# Substitutions in a minibinder against a barstar domain protein

The target is a barstar (barnase inhibitor) domain-containing protein from Pseudonocardiaceae.

Target sequence: MSDYPRLLEDREVSVARAGEGRRARLRGWLDGYDGPRPLYRIELFLDGDRFTATAEDMFESLVRLRRQLEPGGWAIAVQGARRDTYPSGMCRDMGGGMQIYVMRTGEKTSEADLVDTLADADLDQIVSVAEQEAWHAEWWEAATGRRL

Starting binder sequence: DAERLAELDQEADEKFGGGRPSGVTFRDFLKETLSAEGIPDIVASYDIVEKVYLIYPKDSKPEDPIFKLRKN

All structures and binding effects described here are computed predictions, not measurements.

## I55V

Compared with the starting design, does I55V improve predicted binding?

Prediction: Yes, binding improves. In binder strand 1's neighbor, strand 2, I55 rests against target M94, whereas the shorter valine hardly reaches it. Binder D9 and R20 also lose hydrogen bonds, so the contacts do not explain the gain. This variant becomes the running best.

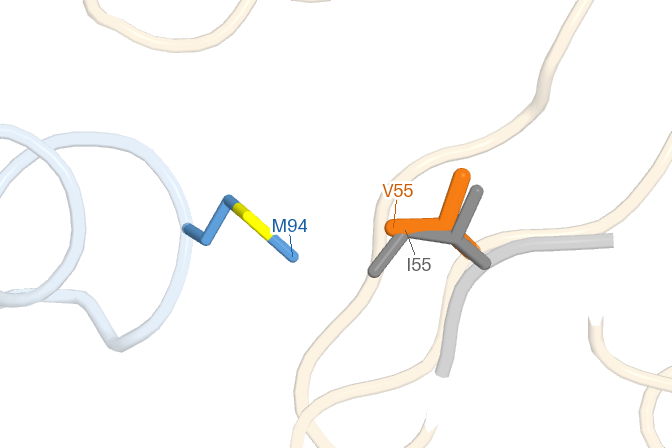
I55V beside target M94, with the old side chain gray, the new one orange and the target blue. These views use one predicted model apiece and draw its polar contacts as dashes; the discussion ignores those that don't recur across predictions.

## A2S and V49D

Are A2S and V49D tolerated without loss of predicted affinity?

Prediction: Yes, and affinity even improves. In binder helix 1, serine adds a hydroxyl that hydrogen-bonds to target E111. In a binder loop, D49 forms a salt bridge with target R6, where valine has no lasting contact. Either polar pairing could account for the gain, and both substitutions carry forward.

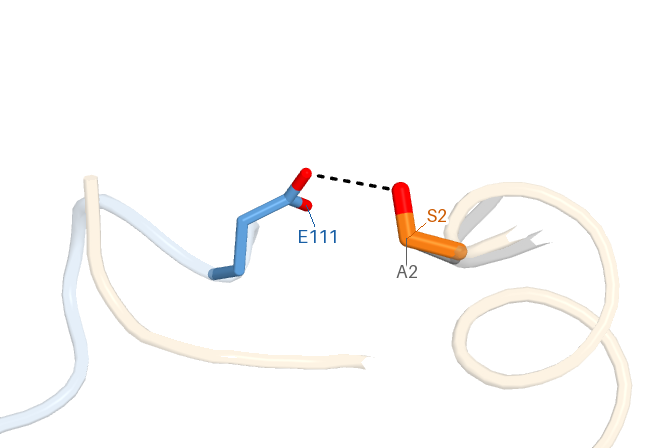
A2S beside target E111.

## R27V and Y53M

Is the R27V and Y53M variant expected to hold the target as well as the running best?

Prediction: No, it holds on less well. V27 in binder helix 2 settles against target M94. In strand 2, M53 keeps tyrosine's contacts with target M90 and M94 but loses G95. A flat ring may cover this patch better, though neither substitution is tested alone.

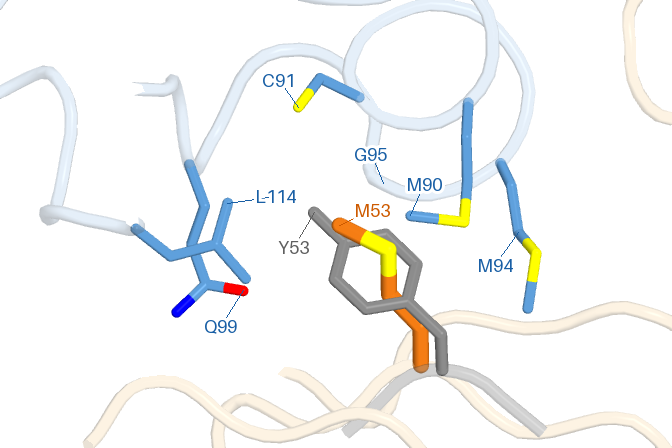
Y53M with target residues including M90, M94 and G95.

## S2H and D9L

With S2H and D9L, which way does predicted binding move, if at all?

Prediction: Sharply downward. No reliable bound structure emerges. In helix 1 of the running best, S2 hydrogen-bonds to target E111, and D9 to target S88 and the M90 backbone. Leucine's side chain cannot form such bonds, a plausible cost, but histidine may contribute too.

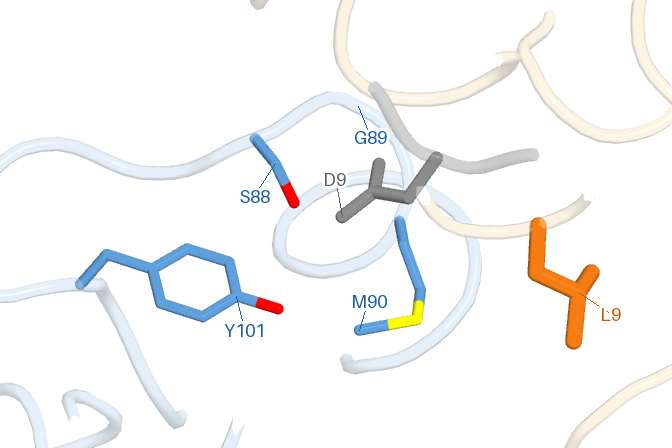
D9L, overlaid on the earlier pose, near target S88 and M90.

## S2Y and Y46R

Do S2Y and Y46R improve predicted binding over the running best?

Prediction: No, binding declines greatly. Binder Y2 lies against target E111 and hydrogen-bonds to target Y101 instead. In binder strand 1, Y46 covers target G95 and Q99, while arginine only brushes M94 and Q99. The salt bridge to target R6 also disappears. Lost aromatic packing may matter, but the two effects cannot be separated.

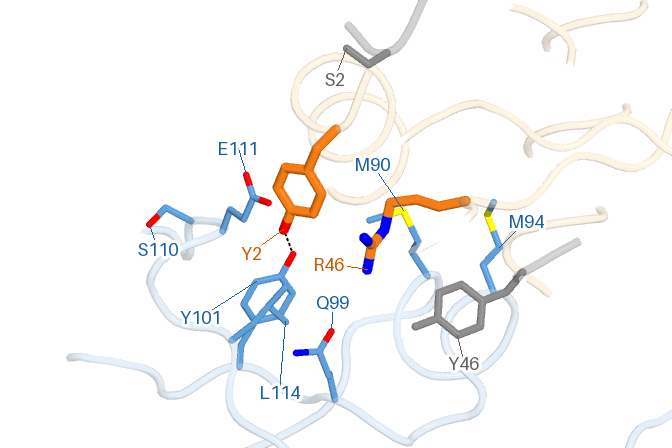
Y46R and S2Y near target Q99, Y101 and E111, with the old binder overlaid on the new pose.

## F26D

Is F26D tolerated without loss of computed affinity?

Prediction: No, much affinity is lost. F26 in binder helix 2 sits against target G89, M90 and M94, and the aspartate variant cannot be placed with confidence. A small, charged group probably suits this nonpolar surface poorly.

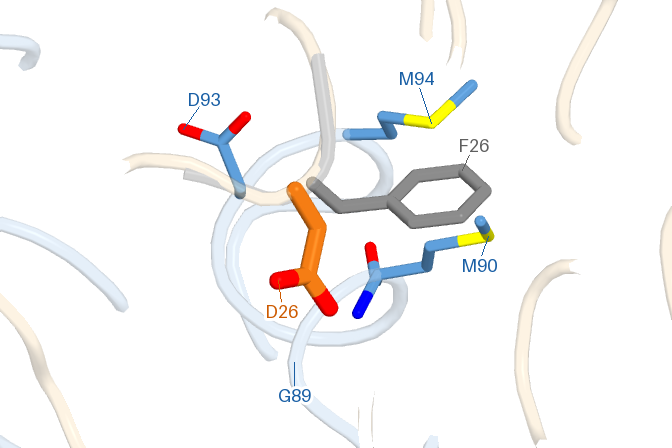
F26D with target G89, M90, D93 and M94.

## D13N

Is the D13N variant expected to hold the target as well as before?

Prediction: Yes, about as well. In binder helix 1, both residues contact target S88 and hydrogen-bond to the G89 backbone. Packing against target W140 gives way to a hydrogen bond from the binder backbone. A compact polar shape seems more important here than negative charge. The running best keeps D13.

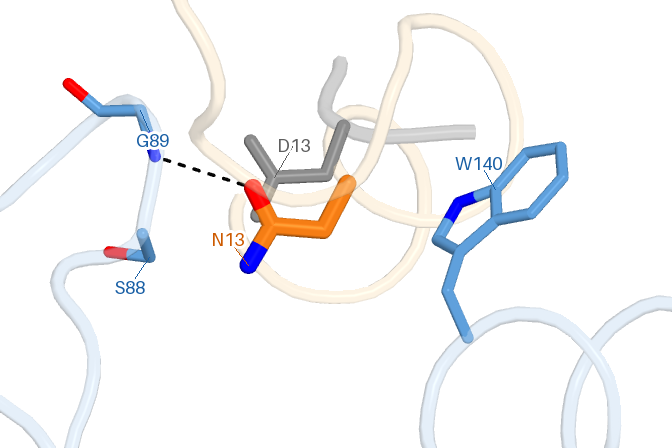
D13N with target S88, G89 and W140.

## L5S

For L5S, what is the direction of any change in predicted binding?

Prediction: Steeply downward. L5 in binder helix 1 leans on target M90, and with serine the bound arrangement becomes uncertain. Serine is probably too short and polar to replace this hydrophobic contact.

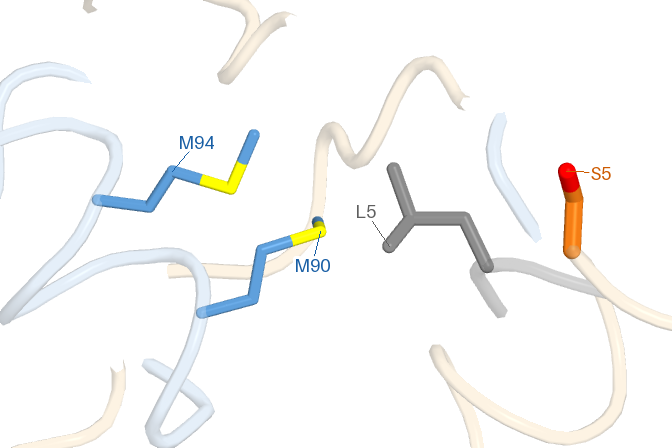
L5S, overlaid on the earlier pose, near target M90 and M94.

## I48P and K71R

Compared with the running best, do I48P and K71R improve modelled binding?

Prediction: No, binding declines sharply. Both sit in binder loops. P48 retains contact with target L8, while R71 keeps target L114 and adds Q99. These contacts leave the loss unexplained, although proline's restricted backbone could strain its loop.

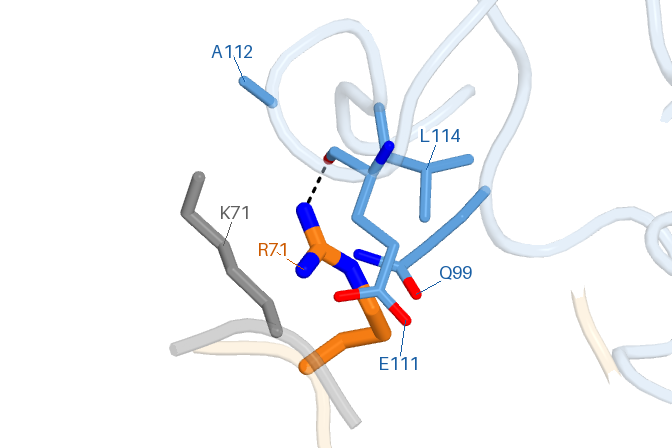
K71R near target Q99 and L114, with the old binder overlaid on the new pose.

## S45A and Y53F

Are S45A and Y53F tolerated without loss of predicted affinity?

Prediction: No, affinity falls greatly. Position 45 in binder strand 1 only grazes target M94 either way. Binder F53 preserves the ring's contacts with target M90, M94 and G95 and adds C91, so lost packing is no explanation. Each substitution removes a hydroxyl, and either might matter.

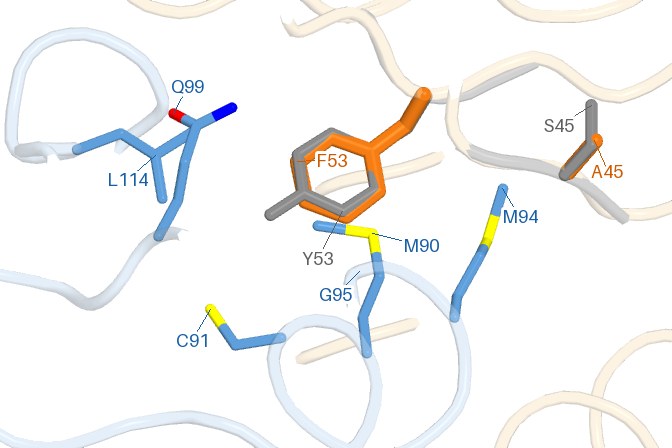
Y53F and S45A with target residues including M90, C91, M94 and G95.

## D13K

Is the D13K variant predicted to hold the target as well as before?

Prediction: No, it holds on far less well. Binder D13 fits against target S88, G89 and W140, but the lysine variant has no dependable bound structure. Since neutral asparagine is tolerated, lysine's length or positive charge is the likelier problem.

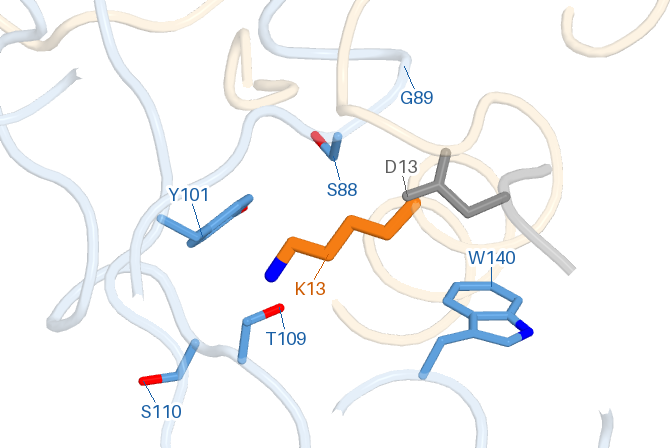
D13K, overlaid on the earlier pose, near target S88, G89 and W140.

## G23D and L54I

With G23D and L54I, which way does computed binding move, if at all?

Prediction: Far downward. Binder loop position 23 makes no stable target contact with either residue, and position 54 in strand 2 loses only a glancing touch on target M94. The cause may lie within the binder, since glycine permits unusual backbone bends and isoleucine branches differently from leucine.

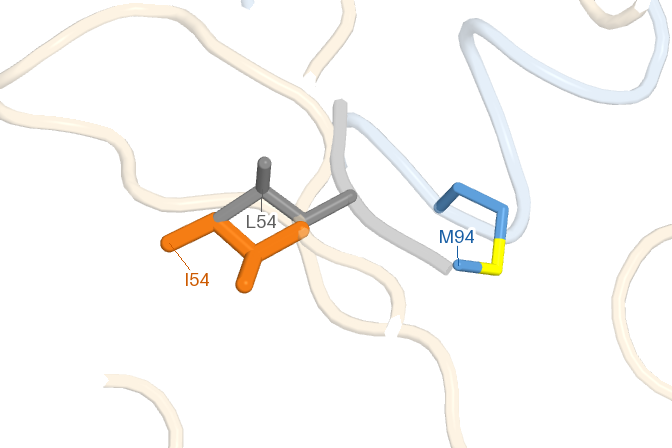
L54I beside target M94.

## F26S and K71M

Do F26S and K71M improve predicted binding over the running best?

Prediction: No, binding declines greatly. Binder S26 still touches target M90 and M94 and gains hydrogen bonds to D93 and the M90 backbone, but loses G89. Binder M71 gives up lysine's contact with target L114. The added bonds apparently cannot offset losing the ring, the lysine or both.

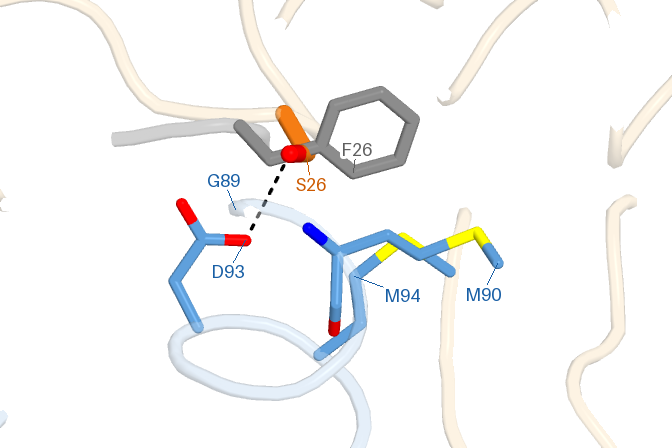
F26S with target G89, M90, D93 and M94.

## L54F

Is L54F tolerated without loss of modelled affinity?

Prediction: No, affinity drops. In binder strand 2, both residues scarcely reach target M94, so the interface offers no clear reason. The bulkier ring might disturb the binder's own packing.

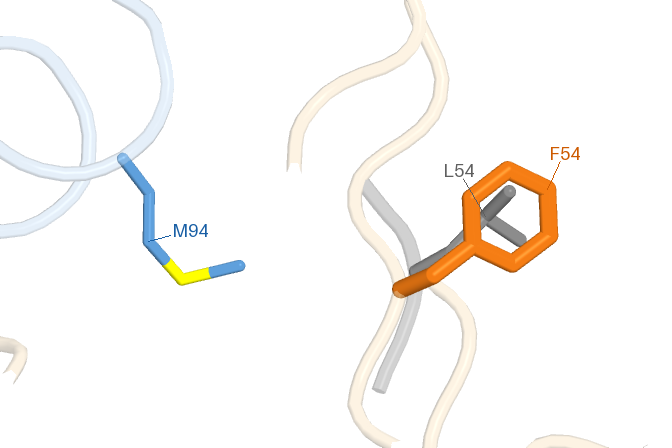
L54F beside target M94.

## R27N

Is the R27N variant expected to hold the target as well as before?

Prediction: Yes, and even better. In binder helix 2, R27 only skims target D93 and M94. Asparagine nestles against both and hydrogen-bonds to the D93 backbone, suggesting that a short amide fits this helical surface. Binder L5, F26 and N72 also gain contacts. R27N joins the running best.

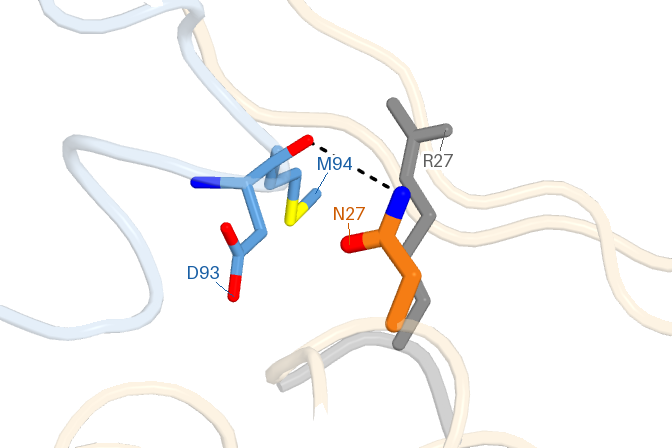
R27N with target D93 and M94.

## D13L and A44R

For D13L with A44R, what is the direction of any change in predicted binding?

Prediction: Sharply downward. Binder L13 loses aspartate's hydrogen bond to the target G89 backbone. In binder strand 1, A44 fits against target M94, which arginine hardly contacts. Binder R20 also ends up near the like-charged target R92. Any of these changes could contribute.

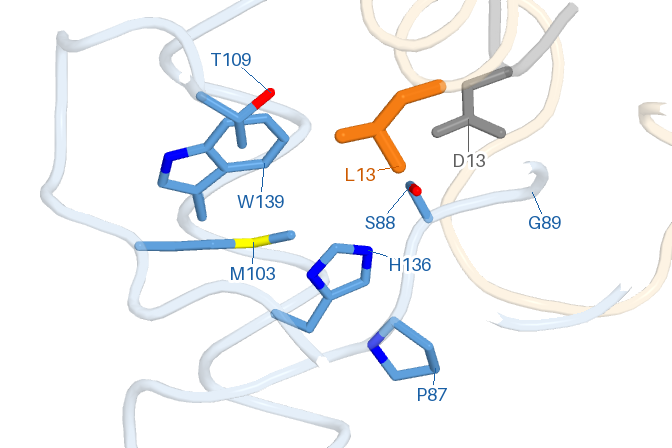
D13L with target residues including S88, G89 and W139.

## F26G

Compared with the running best, does F26G improve computed binding?

Prediction: No, binding declines steeply. Glycine removes the binder ring that lies across target G89, M90, D93 and M94, and no trustworthy complex results. Because glycine adds no charge, losing the ring may be enough to explain the F26D result as well.

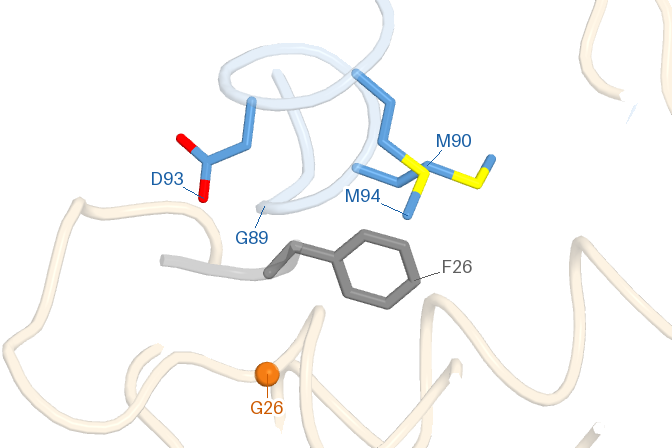
F26G with target G89, M90, D93 and M94.

## D9M

Is D9M tolerated without loss of predicted affinity?

Prediction: No, the loss is large. The variant's placement is uncertain, but methionine cannot reproduce binder D9's hydrogen bonds to target S88 and the M90 backbone. Those bonds probably anchor helix 1, which also fits the variant containing D9L.

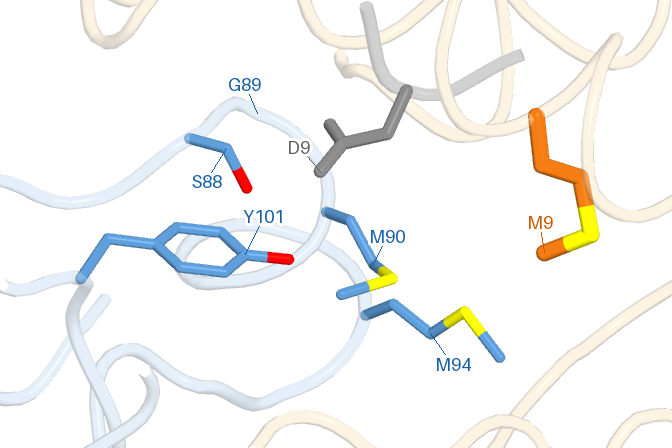
D9M, overlaid on the earlier pose, near target S88 and M90.

## The overall best design

The best design carries A2S, R27N, V49D and I55V, and is predicted to bind far better than the start.

Final binder sequence: DSERLAELDQEADEKFGGGRPSGVTFNDFLKETLSAEGIPDIVASYDIDEKVYLVYPKDSKPEDPIFKLRKN

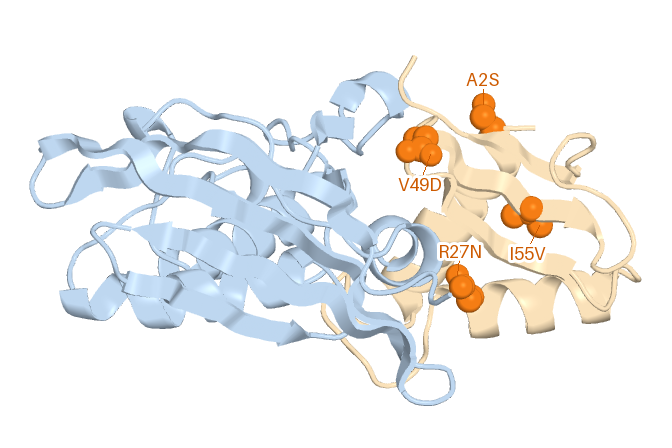
The final complex, with the target pale blue, the binder pale orange and the side chains that differ from the start as orange spheres.

## What this target wants from a binder

The predictions favor nonpolar cover for the target helix around M90 and M94, supplied by binder L5, F26, A44 and Y53, with Y46 alongside. Single substitutions support leucine at 5 and a ring at 26, while the evidence for the others comes from paired changes. Nearby, valine is preferred to isoleucine at binder position 55.

Around this patch, they favor short polar side chains that hydrogen-bond to the target backbone: aspartate at binder position 9, aspartate or asparagine at 13, and asparagine at 27. At the edges, binder S2 and D49 are favored together, pairing with target E111 and R6.

In the binder, the predictions argue against shrinking L5 or F26, making position 9 hydrophobic, placing lysine at 13 or enlarging L54. They also advise caution with G23, S45, I48 and K71, each changed only in pairs. Keeping or adding contacts does not by itself preserve predicted affinity.